# Replacements in an antibody Fv against an IS3 family transposase

The target was a bacterial IS3 family transposase.

Target sequence: MTPNILDQNFTTDQPNKIWVTDITYINTNEGWLYLAAIIDLYSRMVVGWSMSNSINKQLVIDALLMAVDRCKPVKNLVFHSDQGSQYTSKNYQFLLNTKSIISSMSHKGCCYDNAVSESFFSSLKRELLIDTSQHSAQQARTAIFEYIEIFYNKQRRHSTINYCIPEKFDSSFS

Starting Fv, numbered sequentially along each chain: VH: QVQLVQSGAEVKKPGASVKVSCKAFGYIFTFFNMHWVRQAPGQGLEWVGWINPNSGRTNYAQKFQGRVTMTRDTSISTAYMELSRLRSDDTAVYYCARLKEPGTMSYIWGQGTMVTVSS VL: DIQMTQSPSSVSASVGDRVTIACRASESIGILLNWYQQRPGKAPQLLIYAGEFLASGVPSRFSGSGSGTDFTLTINSLQPEDFATYYCQQDGTIPYTFGGGTKLEIK

Predicted starting complex, target first:
């Protein structure tokens, strides 16, 4: 069993030290769409995300690969999740180990450790410009992309001095 | 709808240079690295390098360092690869590609540009 | 550079057969291995990423497995369109590197 390294200590003084992740369900007129999001605890930016019609290891691996590619985290990043089978899979854990990311998991059934993710998901569902239940999965995917990348993350980059800057985005590090 | 369209075939003499273009359609050009991969006739695939179209930063395979230059023009969503001091073993099809890489779910290859180097 | 070794270099098979292609990395690449299919005169097409996940639109008769240094592509019940050359490629470390290819020919 992977330990809960955070032990309810959800604070940090710099980006790319602690990432938290969770999955939410989005209703569409074609069925459920699942969204995995990875959030940097310091900047509150969504550093990785993916969507699928299934909750499986592929969903969370795709989100993690996005986050790692964008932020190029150094050693000792702590990645906090619940104990869902998608997070305990050998492939997922091998990927974390290969990237020198320290795994942290909440106690089974404990929702307290997910407050940052739940706050983000509540904001997303409240602030989306469309009612996804009346739209196709593709329309929902487009709206969620625009919310995360065009609205949510962009606002935080403008208002935050010390946020994650993906290699492809940050020309000031040349 | 997403596609990469490359410039036409080229015939060059040894010692010359070639510049291949790759125009992107149907996606946000600056969001994805552009890779270049070549394939000599009857041979396997060889990665040449990539360019970040947003920043202009590049990474080249060591074999090509010093002879390849990758650039882009974001106003027309076009990437370029220039290979100098050509040799006969540079004869190949050159592909631009949005390769599968960590953090992306999208991929697409251009149609390829045949570059023939003959004396 | 991480060297990728494919075997066999070629295989002859019939429609309906099961074919297995191996790929070995010179050092661990975790799960970061892709499989491509290339038909003659065409650009490569992605089949499998992260060792096991099917790319969009790829038939379920293709499957991938493995992690670390040893990876396998399996094609169940070959179809006429599957006769092509197959390449593995690691995308965990620059420079990205390809295996030498496996040509799958009709028997």
């Amino acid at each position: 069993m992977t330990p809960n390294i955070l032990d309810q200590n959800f604070t940090t003084d710099q980006p790319n030290k602690i990432w938290v992740t969770d999955i939410t369900y989005i209703n569409t007129n074609e069925g459920w769409l699942y969204l995995a999001a990875i959030i940097d605890l310091y900047s509150r930016m969504v550093v990785g995300w993916s969507m699928s019609n299934s909750i499986n290891k592929q969903l969370v691996i795709d989100a993690l690969l996005m986050a790692v590619d964008r932020c190029k985290p150094v050693k000792n990043l702590v990645f906090h999740s619940d104990q869902g089978s998608q997070y305990t899979s050998k492939n997922y854990q091998f990927l974390l180990n290969t990237k020198s990311i320290i795994s942290s998991m909440s106690h089974k059934g404990c929702c307290y450790d997910n407050a940052v993710s739940e706050s983000f998901f509540s904001s997303l569902k409240r602030e989306l410009l469309i009612d996804t239940s009346q739209h196709s999965a593709q329309q929902a995917r487009t709206a969620i992309f625009e919310y995360i990348e065009i609205f949510y993350n962009k606002q935080r980059r403008h208002s935050t001095i010390n946020y994650c800057i993906p290699e492809k985005f940050d020309s000031s590090f040349s | 709808q997403v596609q990469l369209v490359q410039s036409g075939a080229e015939v060059k003499k040894p010692g010359a240079s070639v510049k291949v273009s790759c125009k992107a359609f149907g996606y946000i050009f600056t969001f994805f690295n552009m890779h270049w991969v070549r394939q000599a006739p009857g041979q396997g695939l060889e990665w040449v390098g990539w360019i970040n179209p947003n920043s202009g930063r590049t990474n080249y395979a060591q074999k090509f360092q010093g002879r390849v230059t990758m650039t882009r023009d974001t106003s027309i969503s076009t990437a370029y690869m220039e290979l100098s001091r050509l040799r006969s073993d540079d004869t190949a099809v050159y592909y631009c590609a949005r390769l599968k890489e960590p953090g992306t779910m999208s991929y697409i290859w251009g149609q390829g540009t045949m570059v023939t180097v003959s004396s | 550079d991480i060297q990728m070794t494919q075997s066999p270099s070629s295989v002859s098979a019939s429609v309906g057969d099961r074919v297995t292609i191996a790929c070995r990395a010179s050092e661990s690449i975790g799960i970061l291995l892709n499989w491509y299919q290339q038909r003659p005169g065409k650009a490569p097409q992605l089949l499998i990423y992260a060792g096991e996940f099917l790319a969009s639109g790829v038939p379920s008769r293709f499957s991938g497995s493995g992690s670390g240094t040893d990876f396998t592509l399996t094609i169940n019940s070959l179809q006429p369109e599957d006769f092509a050359t197959y390449y593995c490629q690691q995308d965990g470390t620059i420079p990205y590197t390809f295996g030498g290819g496996t040509k799958l020919e009709i028997k």

All structures and binding effects described here were computed, and experiments might show something different.

## Light-chain F53L

Light-chain F53, in CDR-L2, lay against target K57, Q58 and I61. With F53L, the binder was predicted to hold the target less firmly than the starting design, which remained the incumbent, or best design so far.

The variant could not be placed reliably on the target, so its contacts were unknown. Leucine is hydrophobic but lacks the broad face of a phenyl ring, and the starting interface may have had little packing to spare.

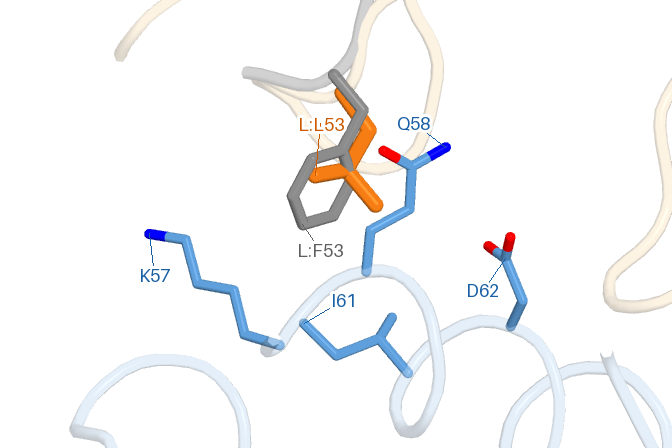
Light-chain F53L, with the old side chain in gray, the new one in orange, and target K57, Q58, I61 and D62 in blue. These views use one predicted model apiece and draw its polar contacts as dashes; a bond that most other predictions lack is treated as absent in the text.

## Light-chain I31Y

Light-chain I31, in CDR-L1, packed against target I61, N91 and L95. In the prediction, the I31Y variant engaged the target less strongly than the incumbent did, and it was set aside.

No dependable binding arrangement emerged. A long, hydroxyl-tipped ring may have been too bulky for a site where isoleucine fitted against helical residues.

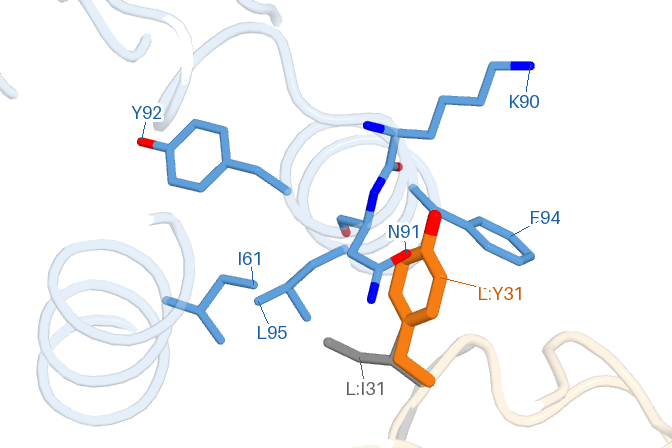
Light-chain I31Y overlaid on the incumbent's pose, near target I61, N91, F94 and L95.

## Light-chain Y49R

Light-chain Y49, a framework residue, hydrogen-bonded to target Q58 and D62 and also rested against D62. The Y49R variant was predicted to lose affinity for the target and was not kept.

Its position on the target was uncertain. Arginine could in principle pair with an aspartate, but its flexible chain probably could not reproduce the way a rigid ring held a hydroxyl in place.

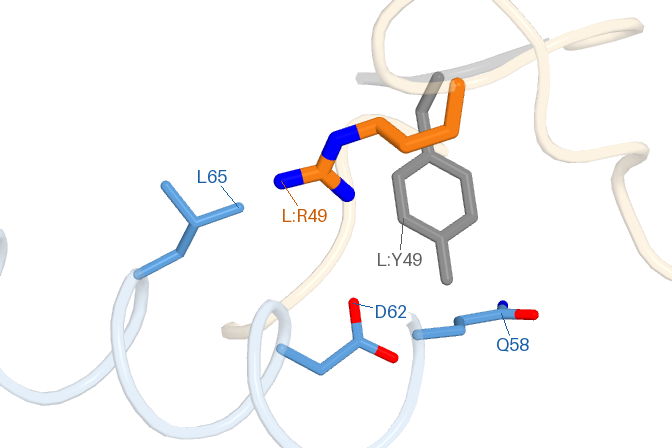
Light-chain Y49R overlaid on the incumbent's pose, with target Q58, D62 and L65.

## Light-chain E52W

Light-chain E52, in CDR-L2, formed a salt bridge with target K57 and a hydrogen bond with target N91. With E52W, the modelled binder held the target less firmly, and the incumbent stood.

The new contacts could not be assigned with confidence. Tryptophan offers a lysine no negative charge, so loss of the salt bridge was a likely cause.

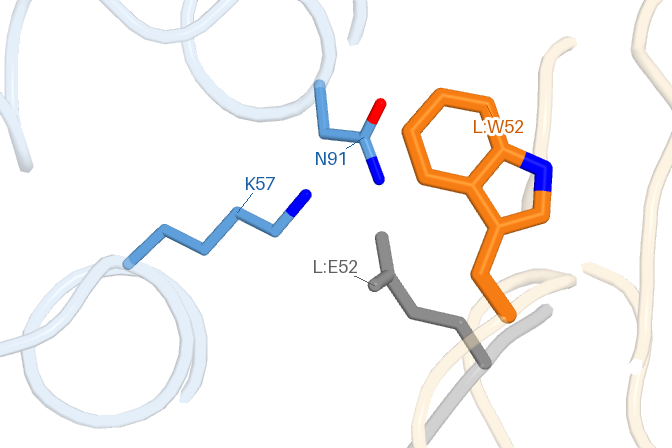
Light-chain E52W superimposed on the incumbent's pose, beside target K57 and N91.

## Light-chain G30R

Light-chain G30, in CDR-L1, only grazed target F94 and T98. The G30R variant was computed to engage the target less strongly than the incumbent did, so glycine stayed.

The prediction did not settle on a complex, and such faint original contacts explained little. Arginine might have crowded the target surface or disturbed a loop shape that depended on glycine.

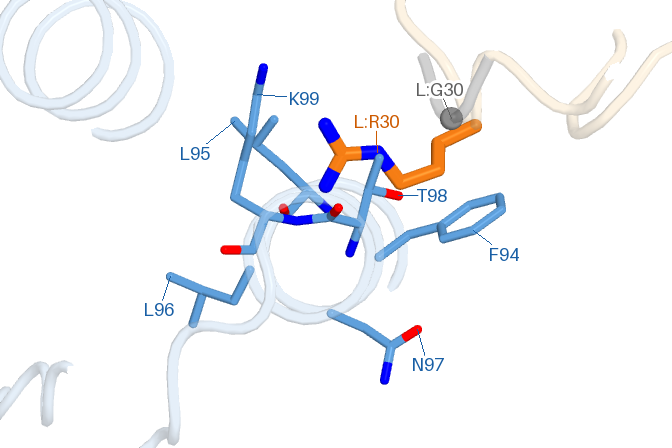
Light-chain G30R laid onto the incumbent's pose, near target F94, L95, T98 and K99.

## Heavy-chain N54E

Heavy-chain N54, in CDR-H2, had no consistent contact with the target. The N54E variant lost predicted affinity and was dropped.

It gave no trustworthy pose. The replacement added length and a negative charge, but the contacts did not explain the loss.

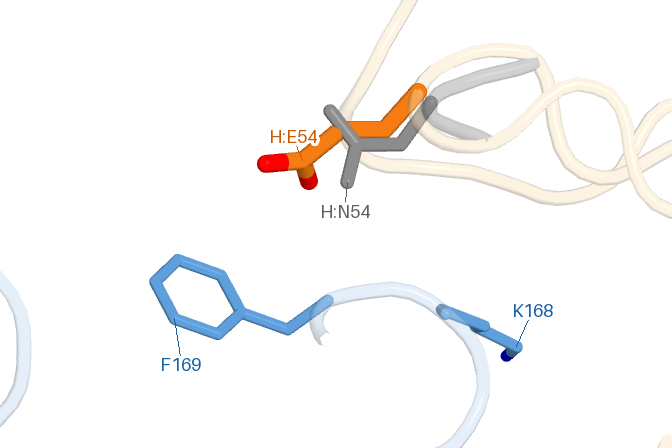
Heavy-chain N54E overlaid on the incumbent's pose, with target K168 and F169.

## Light-chain F53D

This design put aspartate in place of the light-chain F53 ring that lay on target K57, Q58 and I61. With F53D, the binder was predicted to hold the target less firmly, leaving the incumbent unchanged.

How the variant would sit was unclear. Although target K57 offered an opposite charge, a short carboxylate was probably a poor cover for the nonpolar target I61.

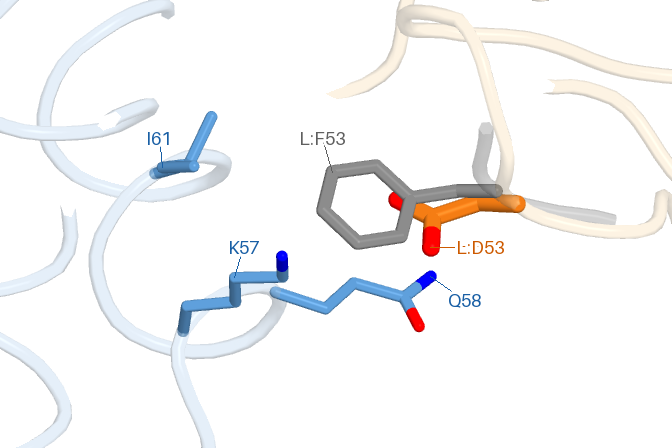
Light-chain F53D superimposed on the incumbent's pose, with target K57, Q58 and I61.

## Heavy-chain N33S

Heavy-chain N33, in CDR-H1, made no lasting contact with the target. In the prediction, the N33S variant engaged the target more strongly than the incumbent did, and it became the new incumbent.

Serine itself only brushed target K72, but the binder shifted. Heavy-chain W50 now packed against K72, and heavy-chain E101 no longer sat near the like charge of target D69. The smaller side chain may have allowed a position with better packing and less repulsion.

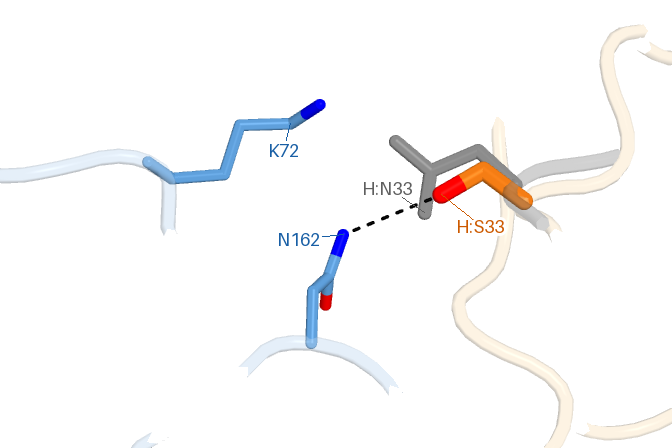
Heavy-chain N33S near target K72 and N162, with the previous binder laid onto the new pose.

## Light-chain Y49F

In the incumbent carrying heavy-chain N33S, light-chain Y49 hydrogen-bonded to target Q58 and D62 and lay against target D62 and L65. The Y49F variant was predicted to lose a great deal of affinity and was rejected.

No reliable complex was obtained. Phenylalanine differs from tyrosine only in lacking the hydroxyl, which pointed to that group's hydrogen bonds as the important loss. Together with Y49R, this suggested that neither a ring nor polar groups alone would suffice.

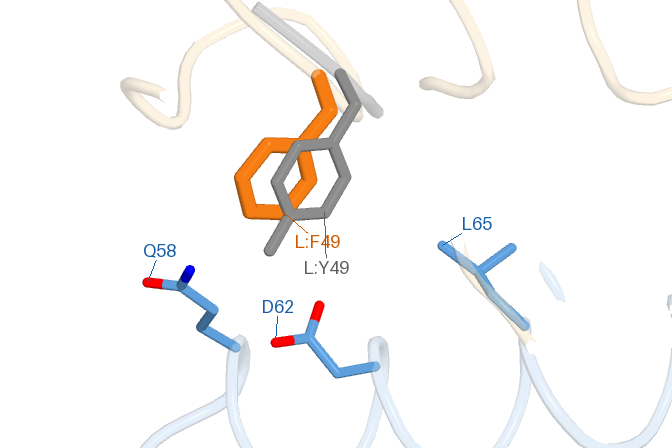
Light-chain Y49F overlaid on the incumbent's pose, beside target Q58, D62 and L65.

## Light-chain E52L

Light-chain E52 still paired with target K57 and hydrogen-bonded to target N91. With E52L, the modelled binder held the target far less firmly, so glutamate was retained.

The variant's placement was too doubtful to yield contacts. Leucine is close to glutamate in size, so the missing carboxylate accounted for both this result and E52W more plausibly than bulk did.

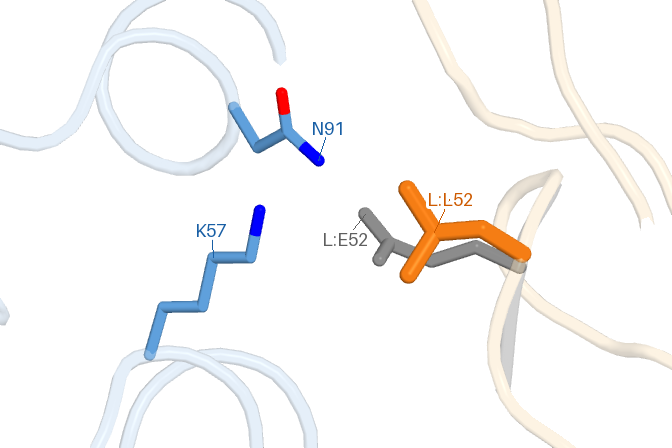
Light-chain E52L laid onto the incumbent's pose, with target K57 and N91.

## Heavy-chain P102A

Heavy-chain P102, in CDR-H3, rested on target W49 and M66 in the incumbent. The P102A variant was computed to engage the target about as strongly as the incumbent did, and it was not carried forward.

The binder shifted, and alanine kept the contact with M66 but not W49. A small nonpolar side chain appeared sufficient here, even without the rigidity of proline.

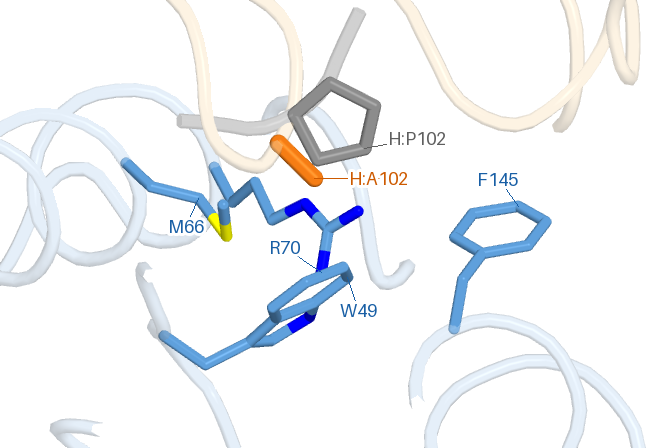
Heavy-chain P102A with target W49, M66, R70 and F145.

## Heavy-chain F32G

Heavy-chain F32, in CDR-H1, had no regular partner on the target. The F32G variant was predicted to gain affinity and became the incumbent, now carrying heavy-chain F32G and N33S.

Glycine made only glancing contact with target D69 and R70, but the pose changed. Heavy-chain F31 came to lie on target M66 and R70, and the backbone of heavy-chain S33 hydrogen-bonded to target D69. Meanwhile, light-chain I31 lost its contact with target I61. Removing the ring probably gave the loop room or flexibility to bring the neighbouring residues onto the target.

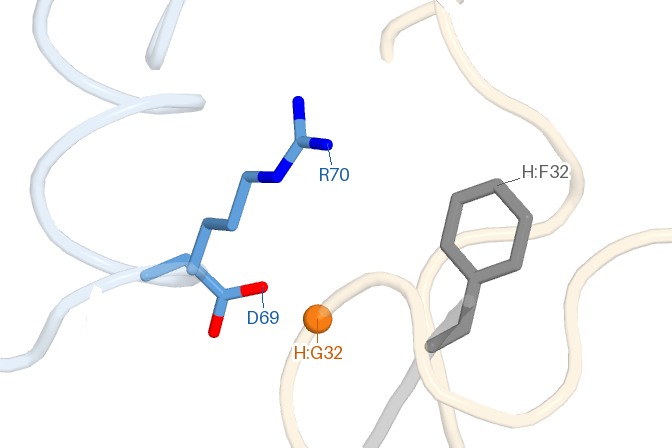
Heavy-chain F32G beside target D69 and R70.

## Light-chain I94D

Light-chain I94, in CDR-L3, did not touch the target consistently. With I94D, the binder was predicted to hold the target more firmly, and this replacement joined the other two in the incumbent.

Aspartate had no steady target partner either, but nearby light-chain Y96 gained a hydrogen bond to target K72. The effect therefore seemed indirect: aspartate may have adjusted the loop or made the surroundings more attractive to a positive lysine.

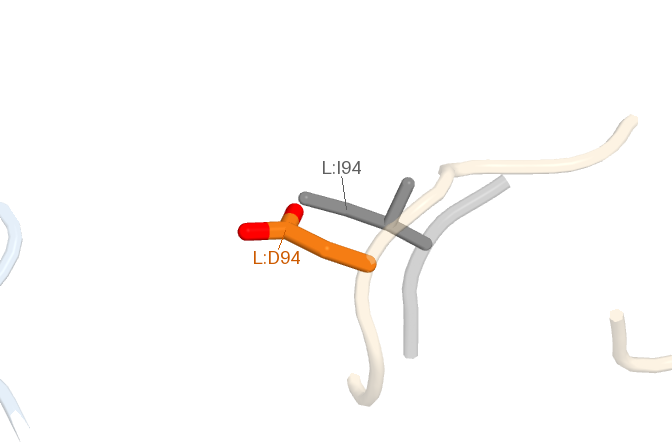
Light-chain I94D, with no target residue close enough to be drawn.

## Light-chain D91S

Light-chain D91, in CDR-L3, hydrogen-bonded through its backbone to target K99. In the prediction, the D91S variant engaged the target about as strongly as the incumbent did, and aspartate stayed.

Serine made the same backbone bond. Because that contact did not use the side chain, its survival probably explained the tolerance.

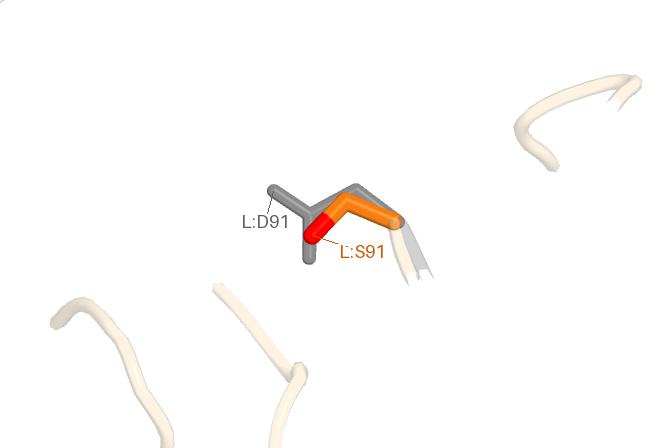
Light-chain D91S, with no target residue within drawing range.

## Light-chain F53L with heavy-chain F32G and N33S and light-chain I94D

Light-chain F53 still lay against target K57, Q58 and I61 when leucine was tried in this background. The F53L variant was predicted to keep roughly the affinity of the incumbent, which remained in place.

Leucine packed against target Q58 and I61 but gave up K57. The same replacement had lowered predicted binding in the starting design, so the contacts since gained elsewhere may have made the interface less dependent on this ring.

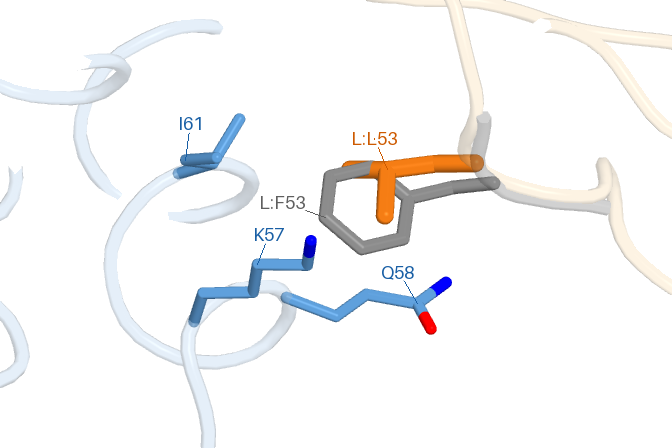
Light-chain F53L with target K57, Q58 and I61.

## The resulting design

The best design overall carried heavy-chain F32G and N33S and light-chain I94D. Its predicted binding was far stronger than that of the start, and its interface was modelled with confidence.

Final Fv: VH: QVQLVQSGAEVKKPGASVKVSCKAFGYIFTFGSMHWVRQAPGQGLEWVGWINPNSGRTNYAQKFQGRVTMTRDTSISTAYMELSRLRSDDTAVYYCARLKEPGTMSYIWGQGTMVTVSS VL: DIQMTQSPSSVSASVGDRVTIACRASESIGILLNWYQQRPGKAPQLLIYAGEFLASGVPSRFSGSGSGTDFTLTINSLQPEDFATYYCQQDGTDPYTFGGGTKLEIK

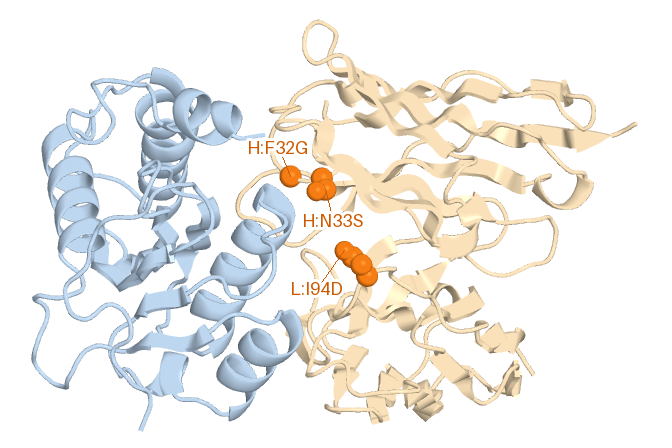
The whole final complex, with the target in pale blue, the binder in pale orange and the side chains that differ from the start as orange spheres.

## What the predictions favored against this target

The clearest preferences were polar: a tyrosine at light-chain 49 to hydrogen-bond with target Q58 and D62, and a glutamate at light-chain 52 to pair with target K57. Around these, the predictions favored nonpolar packing. Isoleucine was preferred to tyrosine at light-chain 31, against target N91 and L95. Phenylalanine suited light-chain 53, over target I61, where leucine matched it only in the later background.

Near target D69, R70 and K72, the predictions favored small residues at heavy-chain 32 and 33 and aspartate at light-chain 94. All three replaced residues without steady target contacts and appeared to help largely through other positions: heavy-chain F31 on target M66 and R70, and heavy-chain W50 and light-chain Y96 on target K72. Heavy-chain 102 tolerated alanine, and light-chain 91, which bonded through its backbone, tolerated serine.

The replacements to avoid, by these predictions, were above all those that removed the light-chain Y49 hydroxyl or E52 carboxylate. Also disfavored were arginine at light-chain 30, tyrosine at light-chain 31, aspartate at light-chain 53 and, for reasons the contacts left open, glutamate at heavy-chain 54.